A proline, flanked by a lysine and a phenylalanine, sits in a loop of the chemotaxis protein CheY from Comamonadaceae. That loop, its neighbours and the nearby helices formed the target site for a three-helix minibinder of 93 residues.

Target sequence: MRILYVEDNCELRDTIGLLMEGEGRTVVTCATAEEALQRDAALPHDVVVSDVSLPGMSGLDLCRHLLASNPQRWVVLCSGYPLEHGVGTLGTHVRSLLKPFELEELEELLDVIASHLQSASPA

Starting binder: SRAAVAEVERRTREELRFHDEGLTRILAPYYRVAREEGFEGLPPDFIRAYREEMRRGRERQRDILQRQYDELVRVGAPPEVIEKARRDVERVR

Every structure and binding change described here was computed, and none was observed in an experiment. Each trial edited the parent sequence, meaning the best design up to that point, and was compared with it.

## Trial 1: Leu16, Ala28, Phe39 and Gln61

Together, p.Leu16Phe/p.Ala28Lys/p.Phe39Val/p.Gln61Leu were predicted to diminish binding, and the variant could not be placed reliably on CheY. In the parent, the binder's Leu16 had touched CheY's Tyr81, Ala28 its Glu11, and Phe39 its Leu19 and Leu103. The binder's Gln61 had hydrogen-bonded to the target backbone at Gly80 and Lys99, which a leucine side chain cannot do. No single edit could be blamed.

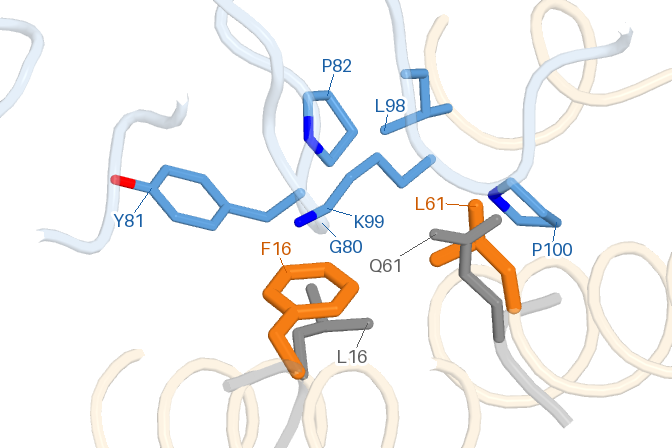
The binder's p.Gln61Leu and p.Leu16Phe near CheY's Gly80, Tyr81 and Lys99, with old side chains gray, new ones orange and target residues blue. The close-ups each come from a single predicted structure, whose polar contacts are dashed; the description keeps to bonds found in a majority of the models.

## Trial 2: Glu37

The edit p.Glu37Gln left predicted binding about the same. Neither side chain made lasting contact with CheY from this spot on the binder's first helix, which probably explains why removing the charge mattered so little.

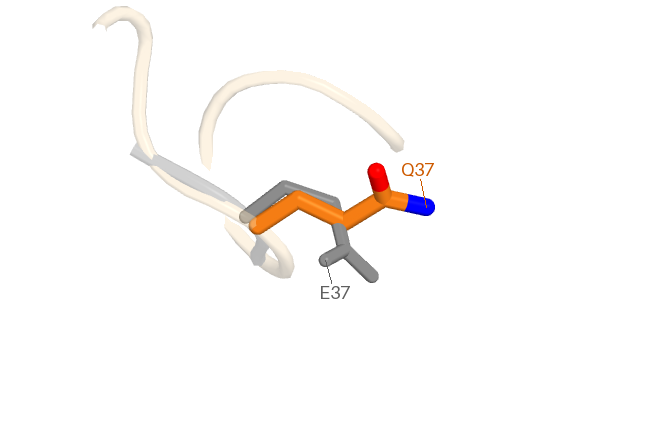
The binder's p.Glu37Gln, with no target residue close enough to draw.

## Trial 3: Asp20

With p.Asp20Thr, the binder was predicted to bind more tightly. Its first-helix aspartate had touched CheY's Gly80 and formed a salt bridge with Lys99, whereas threonine simply rested against that lysine.

Other contacts shifted too. The binder's Arg17 and Arg25 gained salt bridges to CheY's Asp8 and Glu11, while its Arg58 lost one to Glu102. Because the target's Lys99 lay near several acidic residues, a neutral side chain may have suited this spot better. The edit entered the parent sequence.

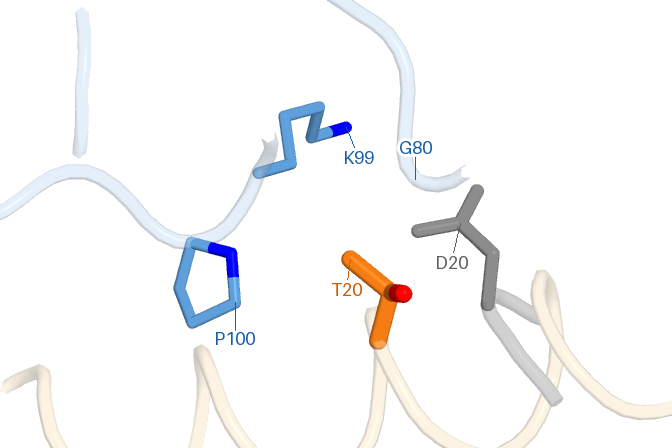
The binder's p.Asp20Thr beside CheY's Gly80, Lys99 and Pro100.

## Trial 4: Ala28

The predicted effect of p.Ala28Leu was neutral. Alanine, on the binder's first helix, had only grazed CheY's Thr15, while leucine reached Glu11 and Leu12. Meanwhile the binder's Arg17 and Arg25 lost their salt bridges and its Glu21 left CheY's Leu12, perhaps cancelling the added packing. The parent was retained.

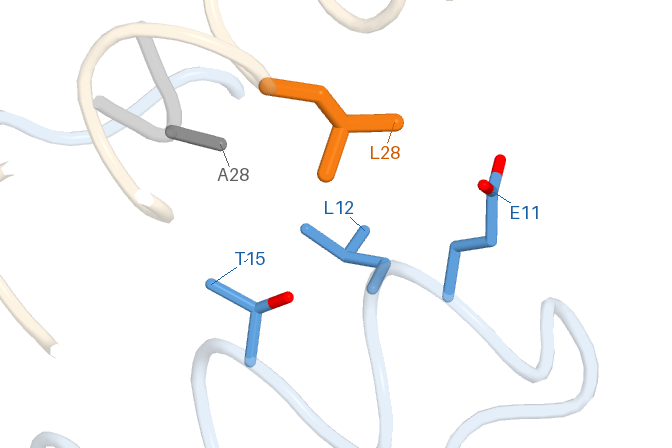
The binder's p.Ala28Leu with CheY's Glu11, Leu12 and Thr15.

## Trial 5: Tyr31

The edit p.Tyr31Leu was expected to hurt binding greatly, and no dependable complex emerged. From the binder's first helix, tyrosine had lain against CheY's Ile16, Leu19 and Leu103 and hydrogen-bonded to the backbone of Phe101. Leucine is hydrophobic but lacks both the reach and the hydroxyl, so either could have been missed.

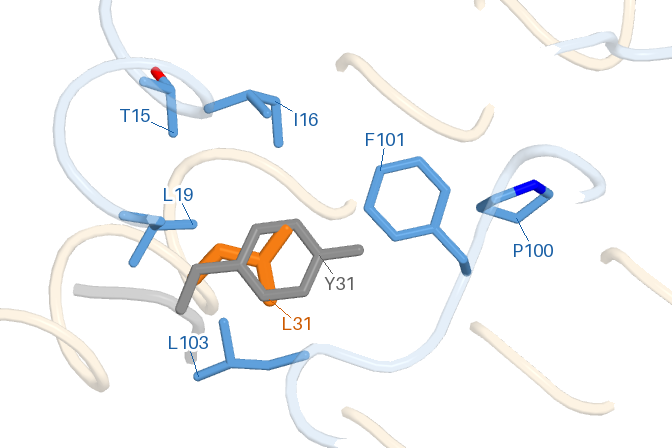
The binder's p.Tyr31Leu among CheY's Ile16, Leu19, Phe101 and Leu103.

## Trial 6: Arg58

For p.Arg58Tyr, the predicted effect was negative. Arginine, on the binder's second helix, had touched CheY's Leu98 and hydrogen-bonded to the Pro100 backbone. Tyrosine kept that bond but leaned on Glu102 instead, and the binder's Leu27 and Leu65 lost contact with the target's Pro100 and Tyr81, respectively. A flexible, positive side chain plausibly fitted better beside CheY's acidic Glu102 and Glu105.

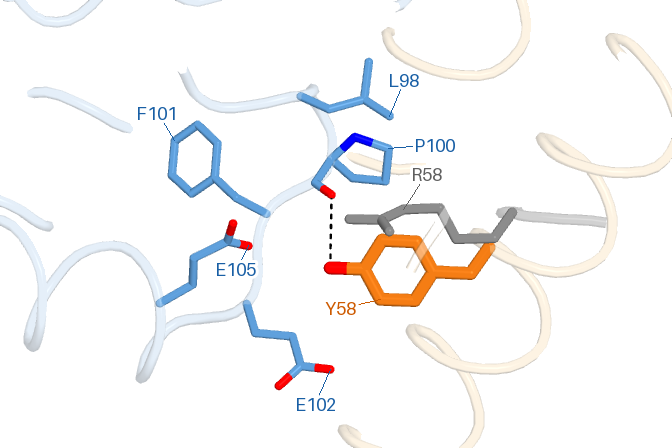
The binder's p.Arg58Tyr near CheY's Leu98, Pro100, Glu102 and Glu105.

## Trial 7: Thr24

Predicted binding held roughly steady with p.Thr24Val. Valine, similar in shape to threonine, kept the first helix's contact with CheY's Leu12 and added Ile16, although the binder's Tyr31 let go of that same isoleucine. The threonine hydroxyl seemed dispensable, but the parent stayed unchanged.

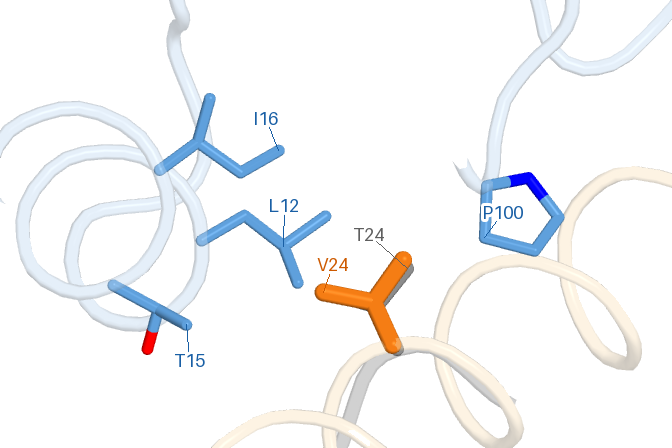
The binder's p.Thr24Val facing CheY's Leu12 and Ile16.

## Trial 8: Leu27

The p.Leu27Phe variant was predicted to bind far more weakly, and its position on the target was uncertain. The binder's first-helix leucine had sat against CheY's Pro100. There may have been too little room for a rigid aromatic ring beside that loop.

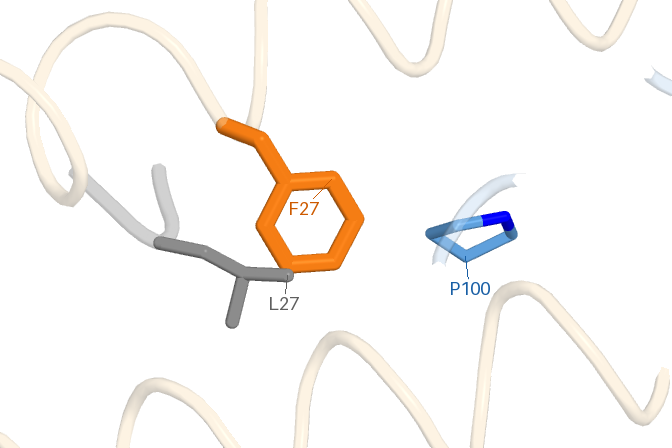
The binder's p.Leu27Phe next to CheY's Pro100.

## Trial 9: Arg91

The edit p.Arg91Lys made little predicted difference. On the binder's third helix, arginine had touched CheY's Pro82 and Glu84 and hydrogen-bonded to the Leu83 backbone. Lysine retained only Pro82, and the binder's Leu65 and Gln68 also parted from the target's Tyr81. This edge of the interface appeared forgiving, though the edit was not kept.

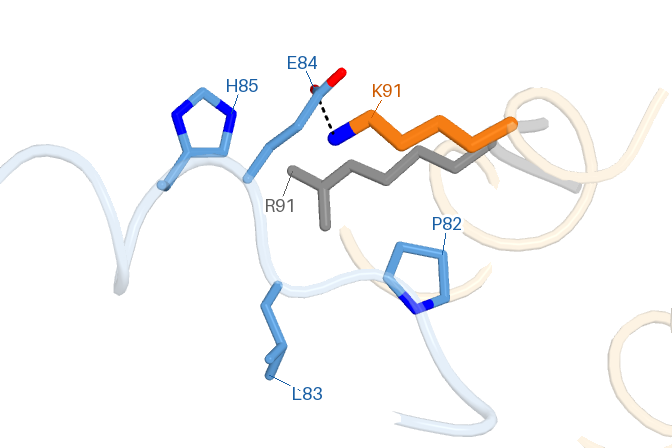
The binder's p.Arg91Lys beside CheY's Pro82, Leu83 and Glu84.

## Trial 10: Arg25

The predicted effect of p.Arg25Glu was strongly negative, with no trustworthy binding arrangement. The binder's first-helix arginine had formed a salt bridge with CheY's Glu11. Trial 4 had lost that bridge without a net cost, so repulsion between the two glutamates was a likelier explanation than the missing bridge alone.

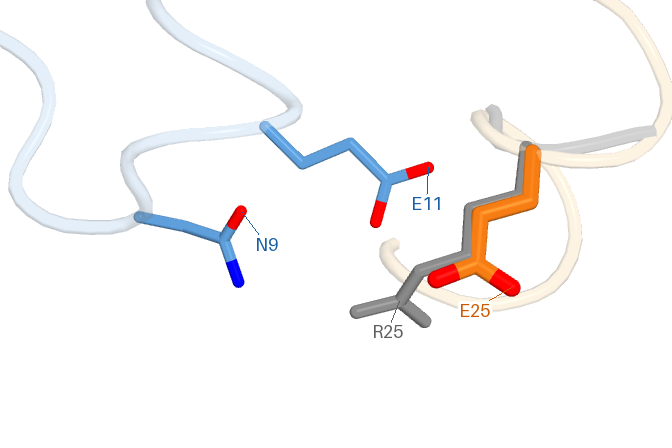
The binder's p.Arg25Glu near CheY's Asn9 and Glu11, with the variant laid onto the earlier design's pose.

## Trial 11: Leu16

With p.Leu16Met, binding was expected to stay much as it was. Both side chains lay against CheY's Tyr81, suggesting that either flexible hydrophobic residue could cover the ring. The binder's Arg17 and Glu21 lost target contacts at no evident cost, and the parent kept leucine.

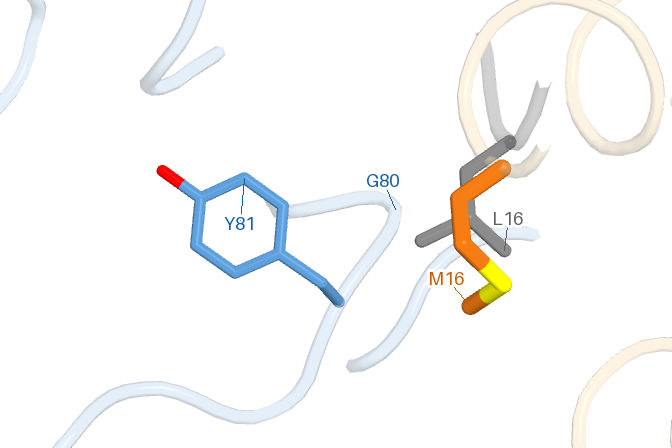
The binder's p.Leu16Met with CheY's Gly80 and Tyr81.

## Trial 12: Tyr31

The edit p.Tyr31Ala was predicted to diminish binding sharply, leaving the complex poorly defined. Alanine could neither span CheY's Ile16, Leu19 and Leu103 nor offer a side-chain hydrogen bond to Phe101. Alongside the leucine result, this pointed to the binder's tyrosine as an anchor.

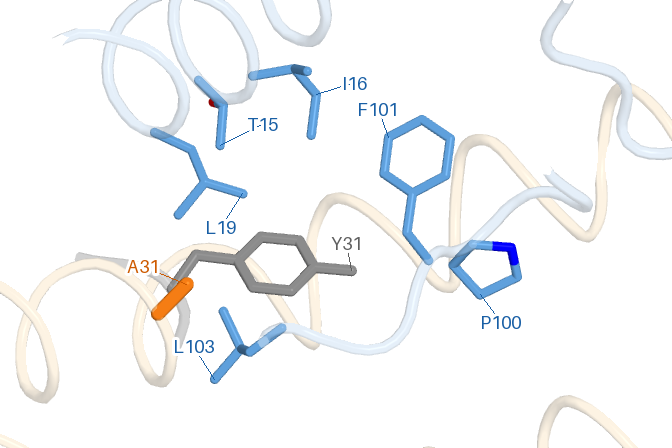
The binder's p.Tyr31Ala near CheY's Ile16, Leu19, Phe101 and Leu103, with the variant laid onto the earlier design's pose.

## Trial 13: Ala28

The edit p.Ala28Arg was expected to hurt binding. Where alanine had brushed CheY's Thr15, arginine formed a salt bridge with Glu11, but the binder's Arg17, Glu21 and Arg25 lost the same contacts as in trial 4. Arginine may merely have taken over its neighbour's partner, without leucine's compensating packing on the target's Leu12.

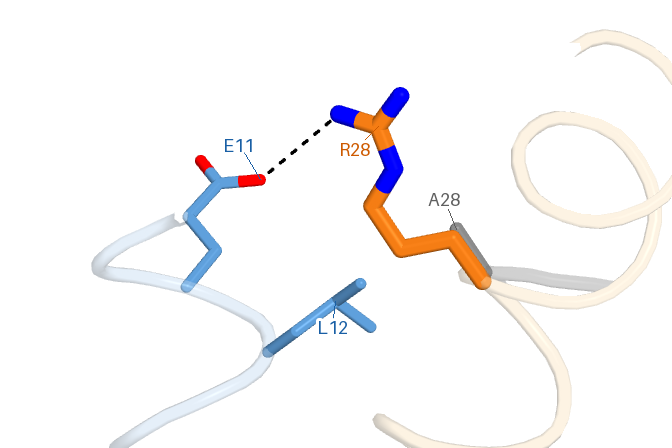
The binder's p.Ala28Arg beside CheY's Glu11 and Leu12, with the old binder laid onto the new pose.

## Trial 14: Arg13, Ala28, Arg32 and Arg91

The combination p.Arg13Pro/p.Ala28Leu/p.Arg32Lys/p.Arg91Ala was predicted to boost binding. The binder's new Leu28 covered CheY's Glu11, Leu12 and Thr15. Its Lys32 formed a salt bridge with Glu11, where arginine had only skimmed Thr15, while the bridges from its Arg17 and Arg25 disappeared. Its Pro13 touched the target's Tyr81 more lightly than arginine had, and its Ala91 kept only Pro82.

Leucine alone had been neutral, and the gain could not be assigned to any one edit. All four were carried forward.

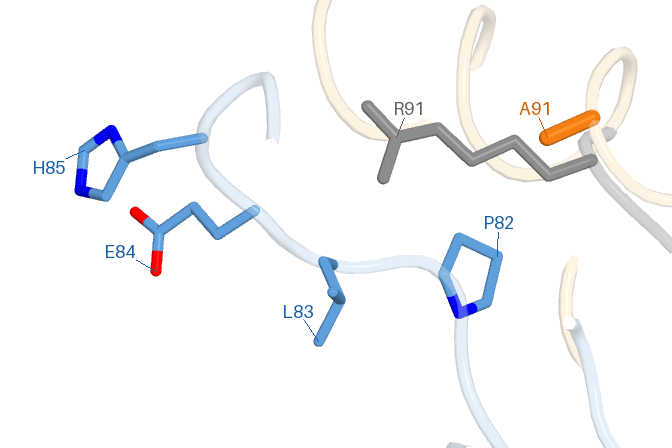
The binder's p.Arg91Ala near CheY's Pro82, Leu83 and Glu84.

## Trial 15: Leu23

With p.Leu23Val, the design was predicted to bind much more tightly. Both side chains met CheY's Pro100, so the local contact did not explain the gain. Further along the first helix, however, the binder's Pro13, Leu16 and Arg17 settled against the target's Tyr81, Gly80 and Ser53, respectively. The shorter valine may have let the helix sit closer, even though the binder's Lys32 lost its salt bridge and its Tyr31 shed some packing. This became the parent sequence.

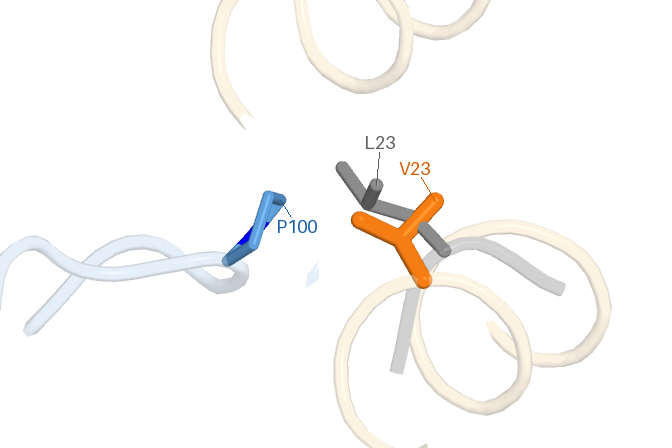
The binder's p.Leu23Val against CheY's Pro100.

## Trial 16: Leu16, Glu21, Leu27 and Lys32

For p.Leu16Ile/p.Glu21Tyr/p.Leu27Ile/p.Lys32Arg, the predicted effect was heavily negative. The binder's Glu21 had sat near the like charges of CheY's Glu7, Asp8 and Asp51, whereas tyrosine hydrogen-bonded to Asn9 and touched Leu12. The binder's Arg32 added a salt bridge to the target's Glu11 and a hydrogen bond to Thr15, and both isoleucines kept the leucines' contacts.

These apparently favorable changes did not account for the result. The binder's Thr20 and Asp88 did lose contact with CheY's Pro100 and Tyr81, respectively, but the cause remained unclear.

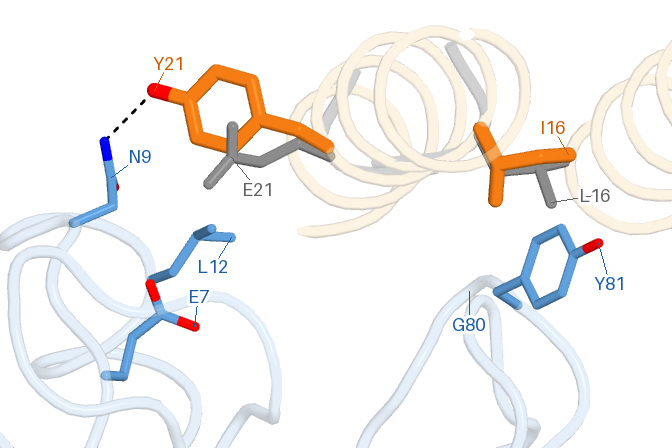
The binder's p.Glu21Tyr and p.Leu16Ile near CheY's Asn9, Leu12, Gly80 and Tyr81.

## Trial 17: Leu27, Leu28, Phe39 and Leu65

The set p.Leu27Val/p.Leu28Phe/p.Phe39Trp/p.Leu65Ile was predicted to diminish binding greatly. The binder's Val27 lost leucine's light touch on CheY's Pro100. Its Phe28 kept the target's Thr15 and gained Leu19, but gave up Glu11, Leu12 and Ile16. Its loop residue Trp39 left CheY's Leu103, and its second-helix Ile65 left Tyr81. Hydrophobic packing thinned in several places, which probably mattered, though no edit was isolated.

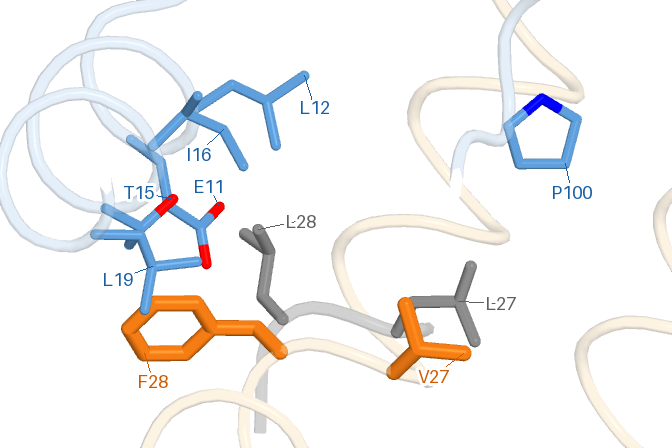
The binder's p.Leu28Phe and p.Leu27Val with CheY's Leu12, Thr15, Leu19 and Pro100.

## What the predictions favored

The best design came from trial 15 and carried p.Arg13Pro/p.Asp20Thr/p.Leu23Val/p.Ala28Leu/p.Arg32Lys/p.Arg91Ala. It was predicted to bind far more tightly than the start, with a confidently modelled interface.

Final binder: SRAAVAEVERRTPEELRFHTEGVTRILLPYYKVAREEGFEGLPPDFIRAYREEMRRGRERQRDILQRQYDELVRVGAPPEVIEKARRDVEAVR

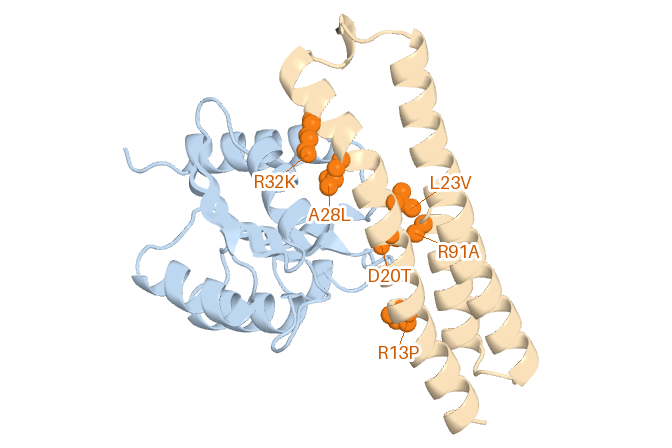
The final complex, with CheY pale blue, the binder pale orange and side chains that differ from the start as orange spheres.

The predictions favored a close fit around CheY's Lys99 and Pro100: a small, neutral threonine at binder position 20, a compact valine at 23, and leucine rather than phenylalanine at 27. They also favored the binder's Tyr31, which combined hydrophobic packing with a backbone hydrogen bond, and its Arg58 beside the acidic residues following the target's proline.

Around that core, the binder's Leu28 covered CheY's Leu12 and Ile16, its Leu16 and Leu65 met Tyr81, and its Gln61 bonded to the target backbone, although their individual contributions were not established. Binder positions 16, 24, 37 and 91 tolerated conservative swaps.

The changes to avoid, by these predictions, were shrinking the binder's Tyr31, putting an aromatic ring at 27 or 58, using arginine at 28, and placing an acid at 25 opposite CheY's Glu11. A new salt bridge was no guarantee of better predicted binding, and well-fitting side chains appeared to count for more.